Target, a GntR C-terminal domain-containing protein from Anaerovibrio: MELFDYDMDRAEQHARNNQERQRQENLMHDLKNLLNDETFRRFLWYVLSLCKVMDKSMDVNPVIMAFREGQRDIGIHIMQEVMTAAPEAYEIMRAEHTKQAEEEAETLKMMIKEAILHE
Binder, the 64-residue starting design: DDFFDDFLDDDDDDSPFVKLAKLFQYFDKELGGFSDSQAKAAKRFFKSIFKKYGLDEYADLFDQ

Predicted complex (target, then binder):
């Protein structure tokens, strides 16, 4: 009686585990494809910033940041998914952000210089 | 710098999940948007994360 229920529970558990594995594989495939797109990479970078994964950190090693803040759990989870789906994407996103920040700083410098001269 | 620090301040009234949904809408509407395929895939990904944290109600913000 309990053994028959145990066999059905075991079979159901295996089916649910297989379904969950398939769902995770599909999500990893989706994320890998999304990370090929620059617009999505920019969006995800700001998401990680909102989750304070990137905030004030001069060391952007994702593994070290994963152990630092409990309130960053969602950002850490997203970063773990990124590292699983496309581990190179983090460095691409970081390089894109650094380049954008450098361009913005240069533009600001030129605007200040022009404002001084225009005076 | 400072405007992102102010936006990322987690002491404000909006939860990070509301801010994430607003950011998604901003990128969709203001920065040329995601394709229908990308938007669908992104929604699936973020819904999976929201489900893990018990935030299913915020998942509906992506269905708008």
């Amino acid at each position: 009686m309990e053994l028959f229920d145990y066999d059905m529970d075991r079979a159901e558990q295996h089916a649910r585990n297989n379904q969950e594995r398939q769902r995770q594989e599909n999500l990893m495939h989706d994320l890998k494809n999304l990370l090929n797109d620059e617009t999505f990479r920019r969006f995800l970078w700001y998401v990680l910033s909102l989750c304070k994964v990137m905030d004030k950190s001069m060391d952007v090693n994702p593994v070290i940041m994963a152990f630092r803040e409990g309130q960053r759990d969602i950002g850490i989870h997203i970063m773990q998914e990124v590292m699983t789906a496309a581990p190179e994407a983090y460095e691409i996103m970081r390089a894109e952000h650094t380049k954008q920040a450098e361009e913005e700083a240069e533009t600001l410098k030129m605007m200040i210089k022009e404002a001084i001269l225009h005076e | 710098d400072d405007f992102f620090d102010d936006f990322l301040d987690d002491d404000d009234d909006d939860s990070p999940f509301v801010k994430l949904a607003k950011l998604f809408q901003y990128f969709d509407k203001e920065l040329g948007g995601f394709s229908d395929s990308q938007a669908k895939a992104a929604k699936r990904f973020f819904k999976s994360i929201f489900k893990k944290y018990g935030l299913d109600e915020y998942a509906d913000l992506f269905d708008q």

The target site is mostly helical. L31, L34, F40, F43, V47, L50, I74 and I78 give it a greasy surface, with charged D30 and E81 and polar H77 among them. The binder covers it with three helices and a loop. Its phenylalanines do much of the packing, while its R44 forms a salt bridge with the target's D30. Structures and binding outcomes alike are computed predictions, read from modelled interfaces and not measured in a laboratory.

Each variant is compared with the parent sequence, meaning the best design so far.

## Variant 1: P16→V

If P16→V were made, would you call the predicted result a stronger or weaker binder?

Stronger. P16, on the binder's helix 2, has no steady contact with the target. V16 packs against the target's L50, so a likely reason is the added nonpolar contact. V16 joins the parent sequence.

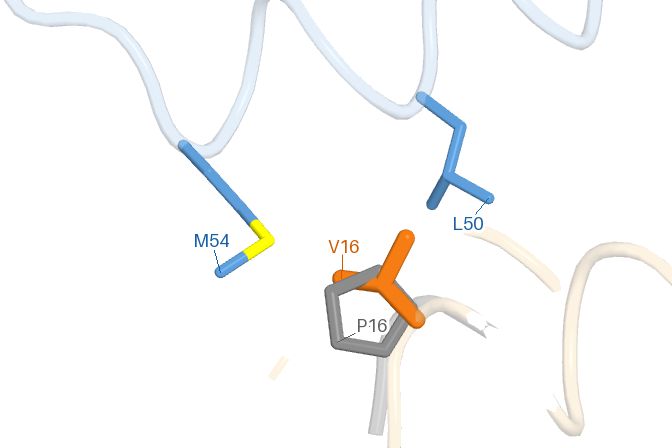
P16→V near the target's L50 and M54, with the old side chain gray, the new one orange and the target's residues blue. Dashes in these pictures mark polar contacts in a single prediction; the discussion ignores those that don't recur across predictions.

## Variant 2: L20→S + R44→Q

True or false: the L20→S + R44→Q variant is predicted to bind the target less tightly than the parent sequence does.

True, it is predicted to bind less tightly. On helix 2, S20 still touches the target's V47, as L20 does, but it is smaller and more polar. On helix 3, Q44 loses R44's salt bridge with D30 and only grazes L27. An uncharged side chain cannot replace that bridge, though the pair doesn't show which edit costs more. The parent sequence stays.

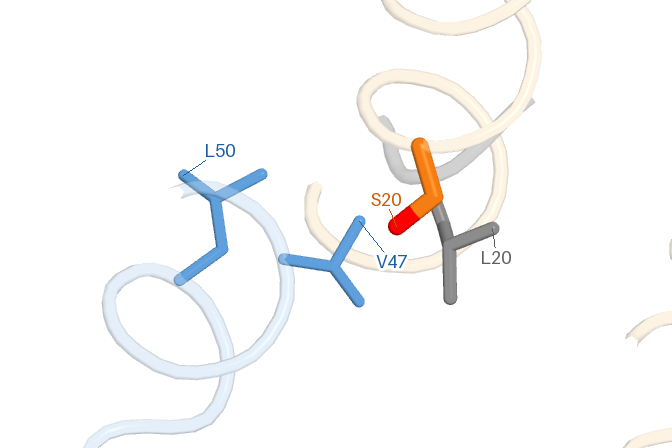
L20→S beside the target's V47 and L50.

## Variant 3: K52→Y + Y53→E

Would K52→Y + Y53→E leave the binder binding the target any differently from the parent sequence, as predicted?

No, essentially no differently. Both residues are on helix 3. Y52 keeps K52's packing on the target's H77. E53 still packs on I74 and hydrogen-bonds to H77, but puts a negative charge near D73, which is also negative. Perhaps these gains and costs offset each other. The parent sequence stays.

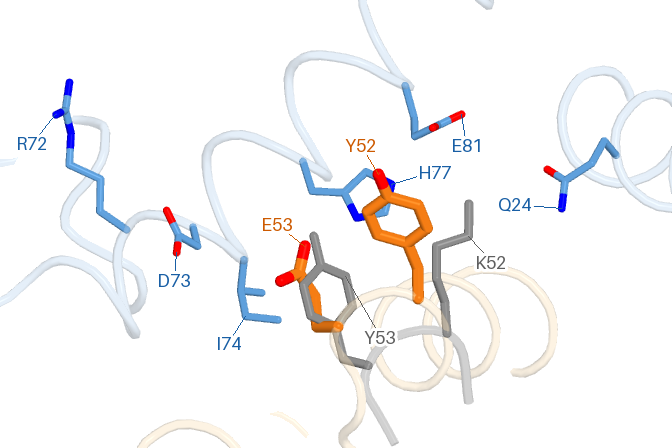
K52→Y and Y53→E among the target's Q24, R72, D73, I74, H77 and E81.

## Variant 4: F4→I + F45→M

Good or bad for predicted binding: F4→I + F45→M?

Bad, and by a large margin. In the parent sequence, F4 on helix 1 packs on the target's Y46, and F45 on helix 3 packs on L31 and E81. The model does not place either new side chain reliably, so their contacts can't be read. Both edits remove an aromatic ring, which may matter, but the pair doesn't say which loss counts. The parent sequence stays.

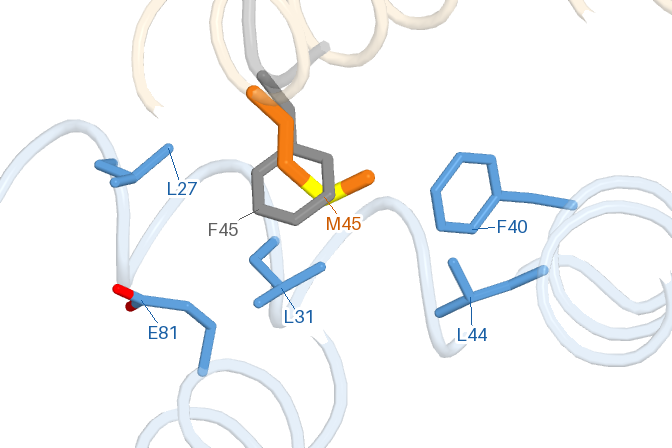
F45→M among the target's L27, L31, F40, L44 and E81.

## Variant 5: F34→M + R44→L

Does predicted binding survive F34→M + R44→L intact?

No, it weakens greatly. F34, in the loop before helix 3, packs on the target's T39, F40 and F43; M34 keeps only F40. L44 gives up the salt bridge with D30 for a faint touch on L27. The binder's F7 and K19 also lose L50. The lost packing and lost charge pairing are both plausible causes, and they can't be separated here. The parent sequence stays.

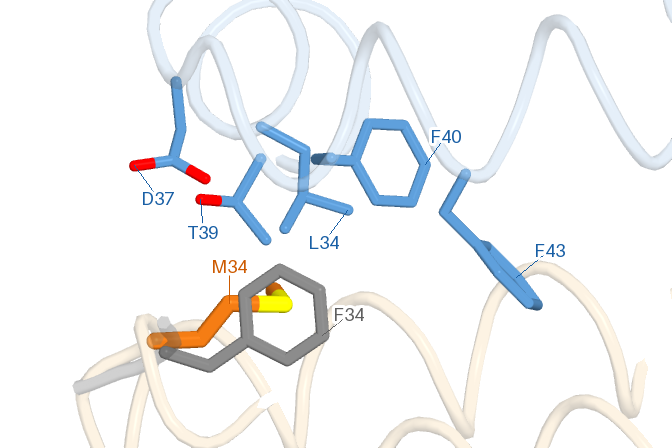
F34→M among the target's L34, D37, T39, F40 and F43.

## Variant 6: I49→R

Give me a call on I49→R: keep, cut, or indifferent?

Indifferent; predicted binding is flat. I49, on helix 3, packs on the target's H77 and I78. R49 gives up both, but hydrogen-bonds to Q24 and forms a salt bridge with E81. Opposite charges attract, so the new polar contacts may make up for the lost packing. The parent sequence keeps I49.

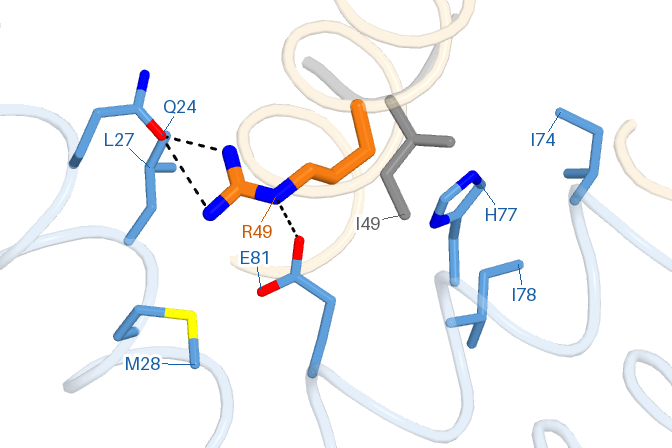
I49→R among the target's Q24, L27, M28, I74, H77, I78 and E81.

## Variant 7: A42→V + F46→N

If A42→V + F46→N were made, would you call the predicted result a stronger or weaker binder?

Weaker, by a wide margin. Both positions are on helix 3. V42 keeps A42's contact with the target's L34 and adds F40. F46 packs on F40, F43, L44 and V47, whereas N46 holds no steady contact. A small polar side chain is a poor substitute in such greasy surroundings, which probably contributes, though F46→N isn't tested alone. The parent sequence stays.

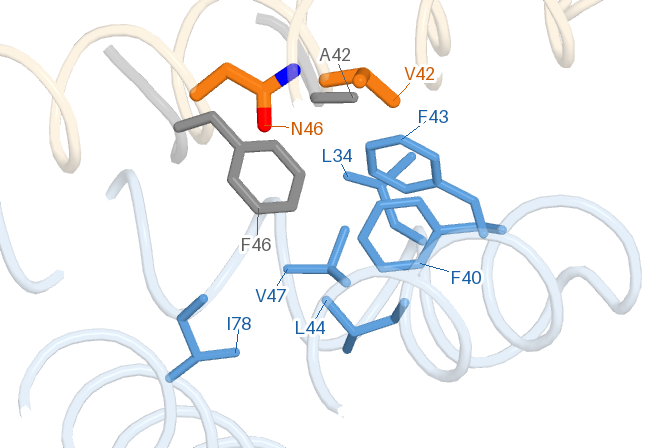
A42→V and F46→N among the target's L34, F40, F43, L44, V47 and I78.

## Variant 8: L20→F + F24→T

True or false: the L20→F + F24→T variant is predicted to bind the target less tightly than the parent sequence does.

True, it is predicted to bind far less tightly. Both edits are on helix 2. F20 swaps L20's contact with the target's V47 for one with I74. F24 packs on F43, but T24, smaller and more polar, has no steady contact. That loss may matter, but this pair alone can't assign the blame. The parent sequence stays.

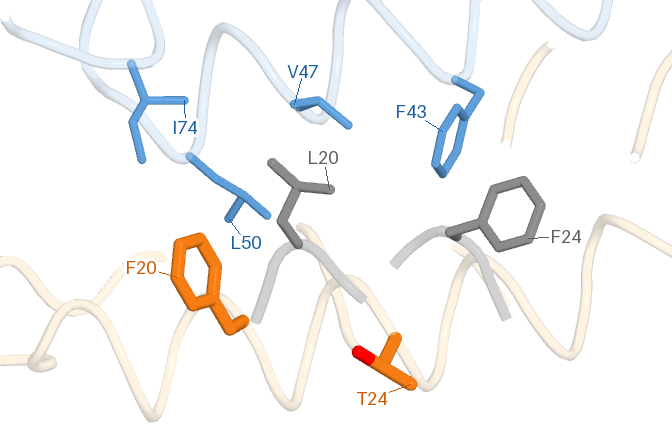
L20→F and F24→T among the target's F43, V47, L50 and I74.

## Variant 9: F24→L

Would F24→L leave the binder binding the target any differently from the parent sequence, as predicted?

Yes, far more weakly. L24 loses steady contact with the target's F43, and the binder's F27 also lets go of R42 and Y46. Leucine is nonpolar too, so greasiness alone seems not to be enough; the larger aromatic ring appears to matter. As a single edit, this one shows that changing F24 can be costly by itself. The parent sequence stays.

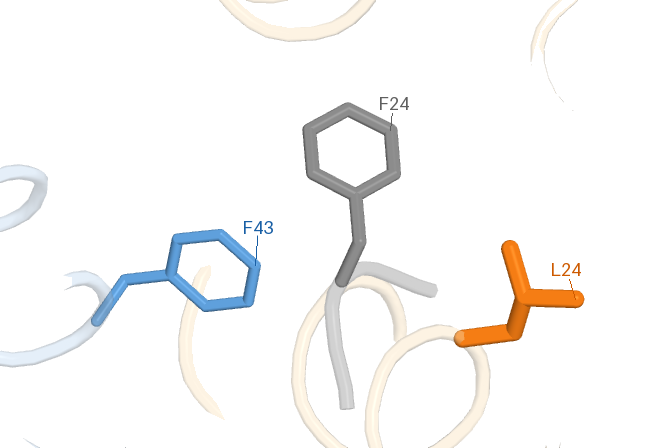
F24→L beside the target's F43.

## Variant 10: I49→V

Good or bad for predicted binding: I49→V?

Neither good nor bad. V49 packs on the target's H77 and I78, just as I49 does. The two side chains are both nonpolar and close in size, which likely explains the flat result. The parent sequence keeps I49.

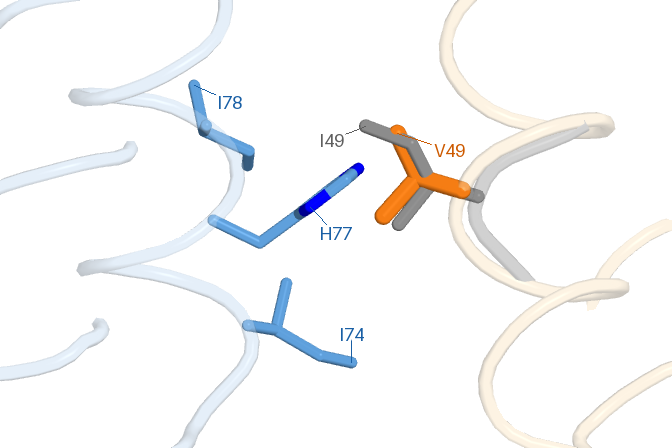
I49→V among the target's I74, H77 and I78.

## Variant 11: F17→W + I49→V

Does predicted binding survive F17→W + I49→V intact?

Yes, intact. On helix 2, W17 keeps F17's packing on the target's I74 and adds C51. V49 again matches I49's contacts. Since I49→V is neutral alone, the larger ring at 17 seems to bring little benefit or harm. The parent sequence stays.

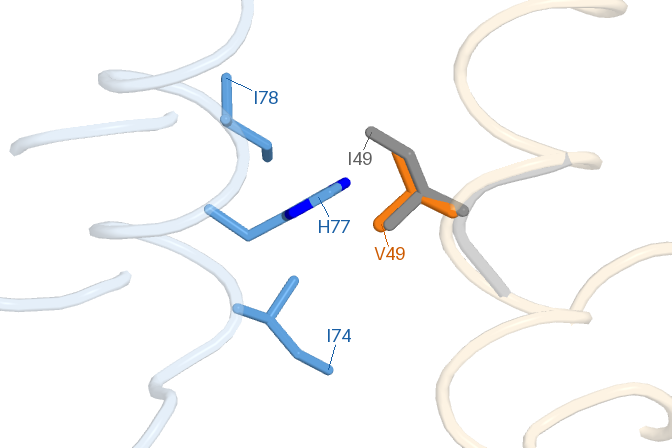
I49→V, here paired with F17→W, among the target's I74, H77 and I78.

## Variant 12: L8→F + Y53→H

Give me a call on L8→F + Y53→H: keep, cut, or indifferent?

Keep; predicted binding improves. On helix 1, F8 holds L8's contact with the target's L50 and adds Y46. On helix 3, H53 still packs on I74 and H77, adds D73, and hydrogen-bonds to H77. Broader aromatic packing and a new polar contact could each help, but the pair leaves their shares unknown. Both edits join V16 in the parent sequence.

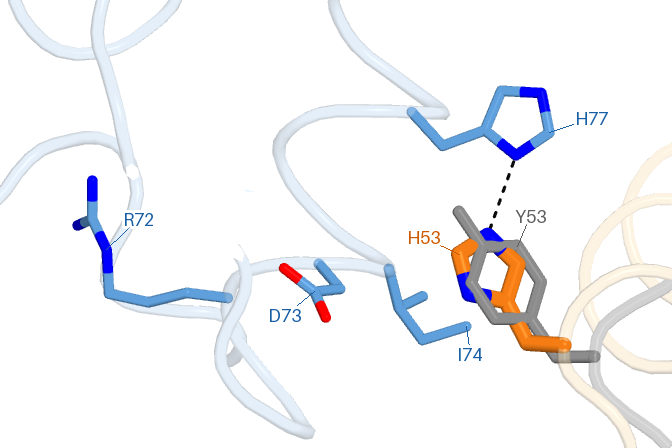
Y53→H among the target's R72, D73, I74 and H77.

## Variant 13: I49→R + K52→E

If I49→R + K52→E were made, would you call the predicted result a stronger or weaker binder?

Weaker, by a wide margin. R49 again reaches the target's Q24 and E81. K52 hydrogen-bonds to Q24 and packs on H77, while E52 barely touches either. I49→R was neutral alone, although in an earlier parent sequence, so suspicion falls on the charge reversal at 52 without being proved. The parent sequence stays.

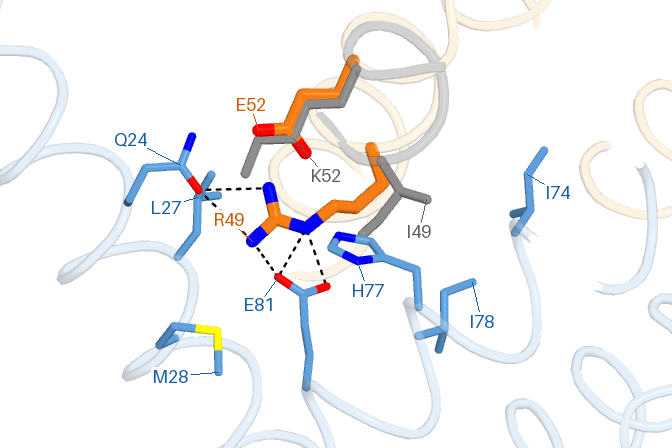
I49→R and K52→E among the target's Q24, L27, M28, I74, H77, I78 and E81.

## Variant 14: F46→M + H53→Y

True or false: the F46→M + H53→Y variant is predicted to bind the target less tightly than the parent sequence does.

True, it is predicted to bind less tightly. F46 packs on the target's F40, F43, L44, V47 and I78; M46 keeps only F43. Y53 retains H53's packing but trades the hydrogen bond with H77 for one to the backbone of D73. The loss of aromatic packing at 46 is a likely factor, though the edits aren't separated. The parent sequence stays.

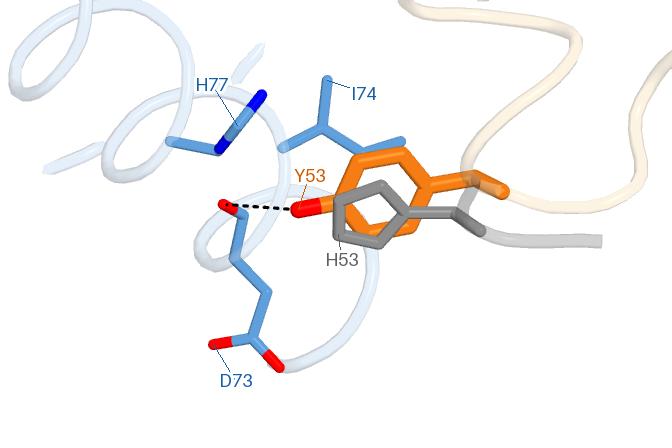
H53→Y among the target's D73, I74 and H77.

## Variant 15: F45→M + S48→Y

Would F45→M + S48→Y leave the binder binding the target any differently from the parent sequence, as predicted?

Yes, more weakly. Y48 makes new contacts, including a hydrogen bond to the target's E20. But M45 gives up L31, I78 and E81 for L27 alone, and the binder's F46 loses F40, L44 and I78. The added polar contact apparently doesn't repay the lost packing. The parent sequence stays.

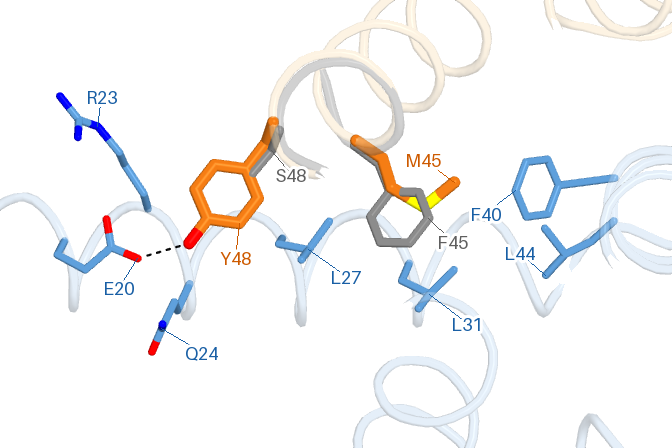
F45→M and S48→Y among the target's E20, R23, Q24, L27, L31, F40 and L44.

## Variant 16: F17→Y + F27→Y

Good or bad for predicted binding: F17→Y + F27→Y?

Good. Both are on helix 2. Y17 keeps F17's packing on the target's I74. Y27 keeps T39 and F43 but loses R42 and Y46. Tyrosine preserves the ring and adds a polar group, yet the contacts listed don't explain the gain, nor does the pair show which edit supplies it. Both edits are carried forward.

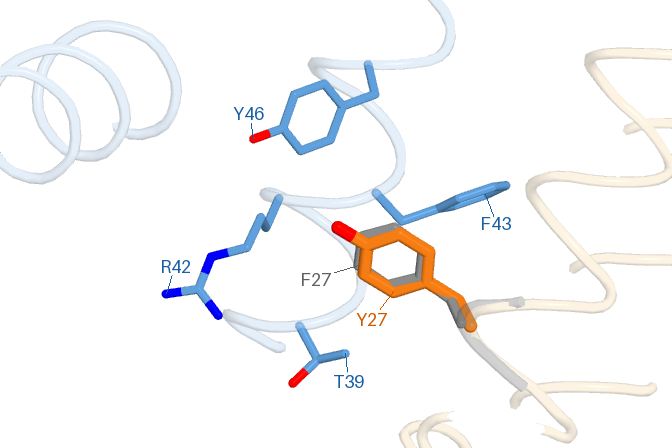
F27→Y among the target's T39, R42, F43 and Y46.

## Where the design ends

The best design carries L8→F, P16→V, F17→Y, F27→Y and Y53→H: DDFFDDFFDDDDDDSVYVKLAKLFQYYDKELGGFSDSQAKAAKRFFKSIFKKHGLDEYADLFDQ

It is predicted to bind far better than the starting design, though whether it really binds is unknown.

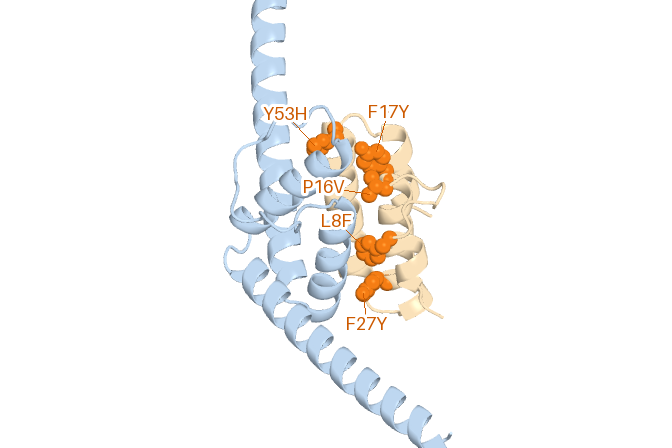
The whole final complex, target pale blue and binder pale orange, with the side chains that differ from the start as orange spheres.

## What this target wants from a binder

The predictions favor aromatic side chains against the target's greasy surface. The clearest case is binder position 24, where phenylalanine meets F43 and even leucine alone is costly. Positions 45 and 46 also seem to want phenylalanine: methionine at either, or asparagine at 46, appears only in losing variants, though always with a second edit. F34 looks similar, on the evidence of one pair.

Charge matters at the edges. Keeping R44 opposite D30 is the safer choice, since both replacements fall in losing pairs. At 52, lysine or tyrosine looks safer than glutamate, again from paired edits.

Other positions give more room. Valine at 16 helps by itself. Position 49 accepts isoleucine, valine or, when changed alone, arginine. Position 17 tolerates different aromatic rings. Phenylalanine at 8, histidine at 53 and tyrosine at 17 and 27 are favored as pairs, with their separate contributions unsettled.

Above all, avoid trading broad aromatic packing for a small or polar side chain, and don't assume that a new hydrogen bond will repay the loss.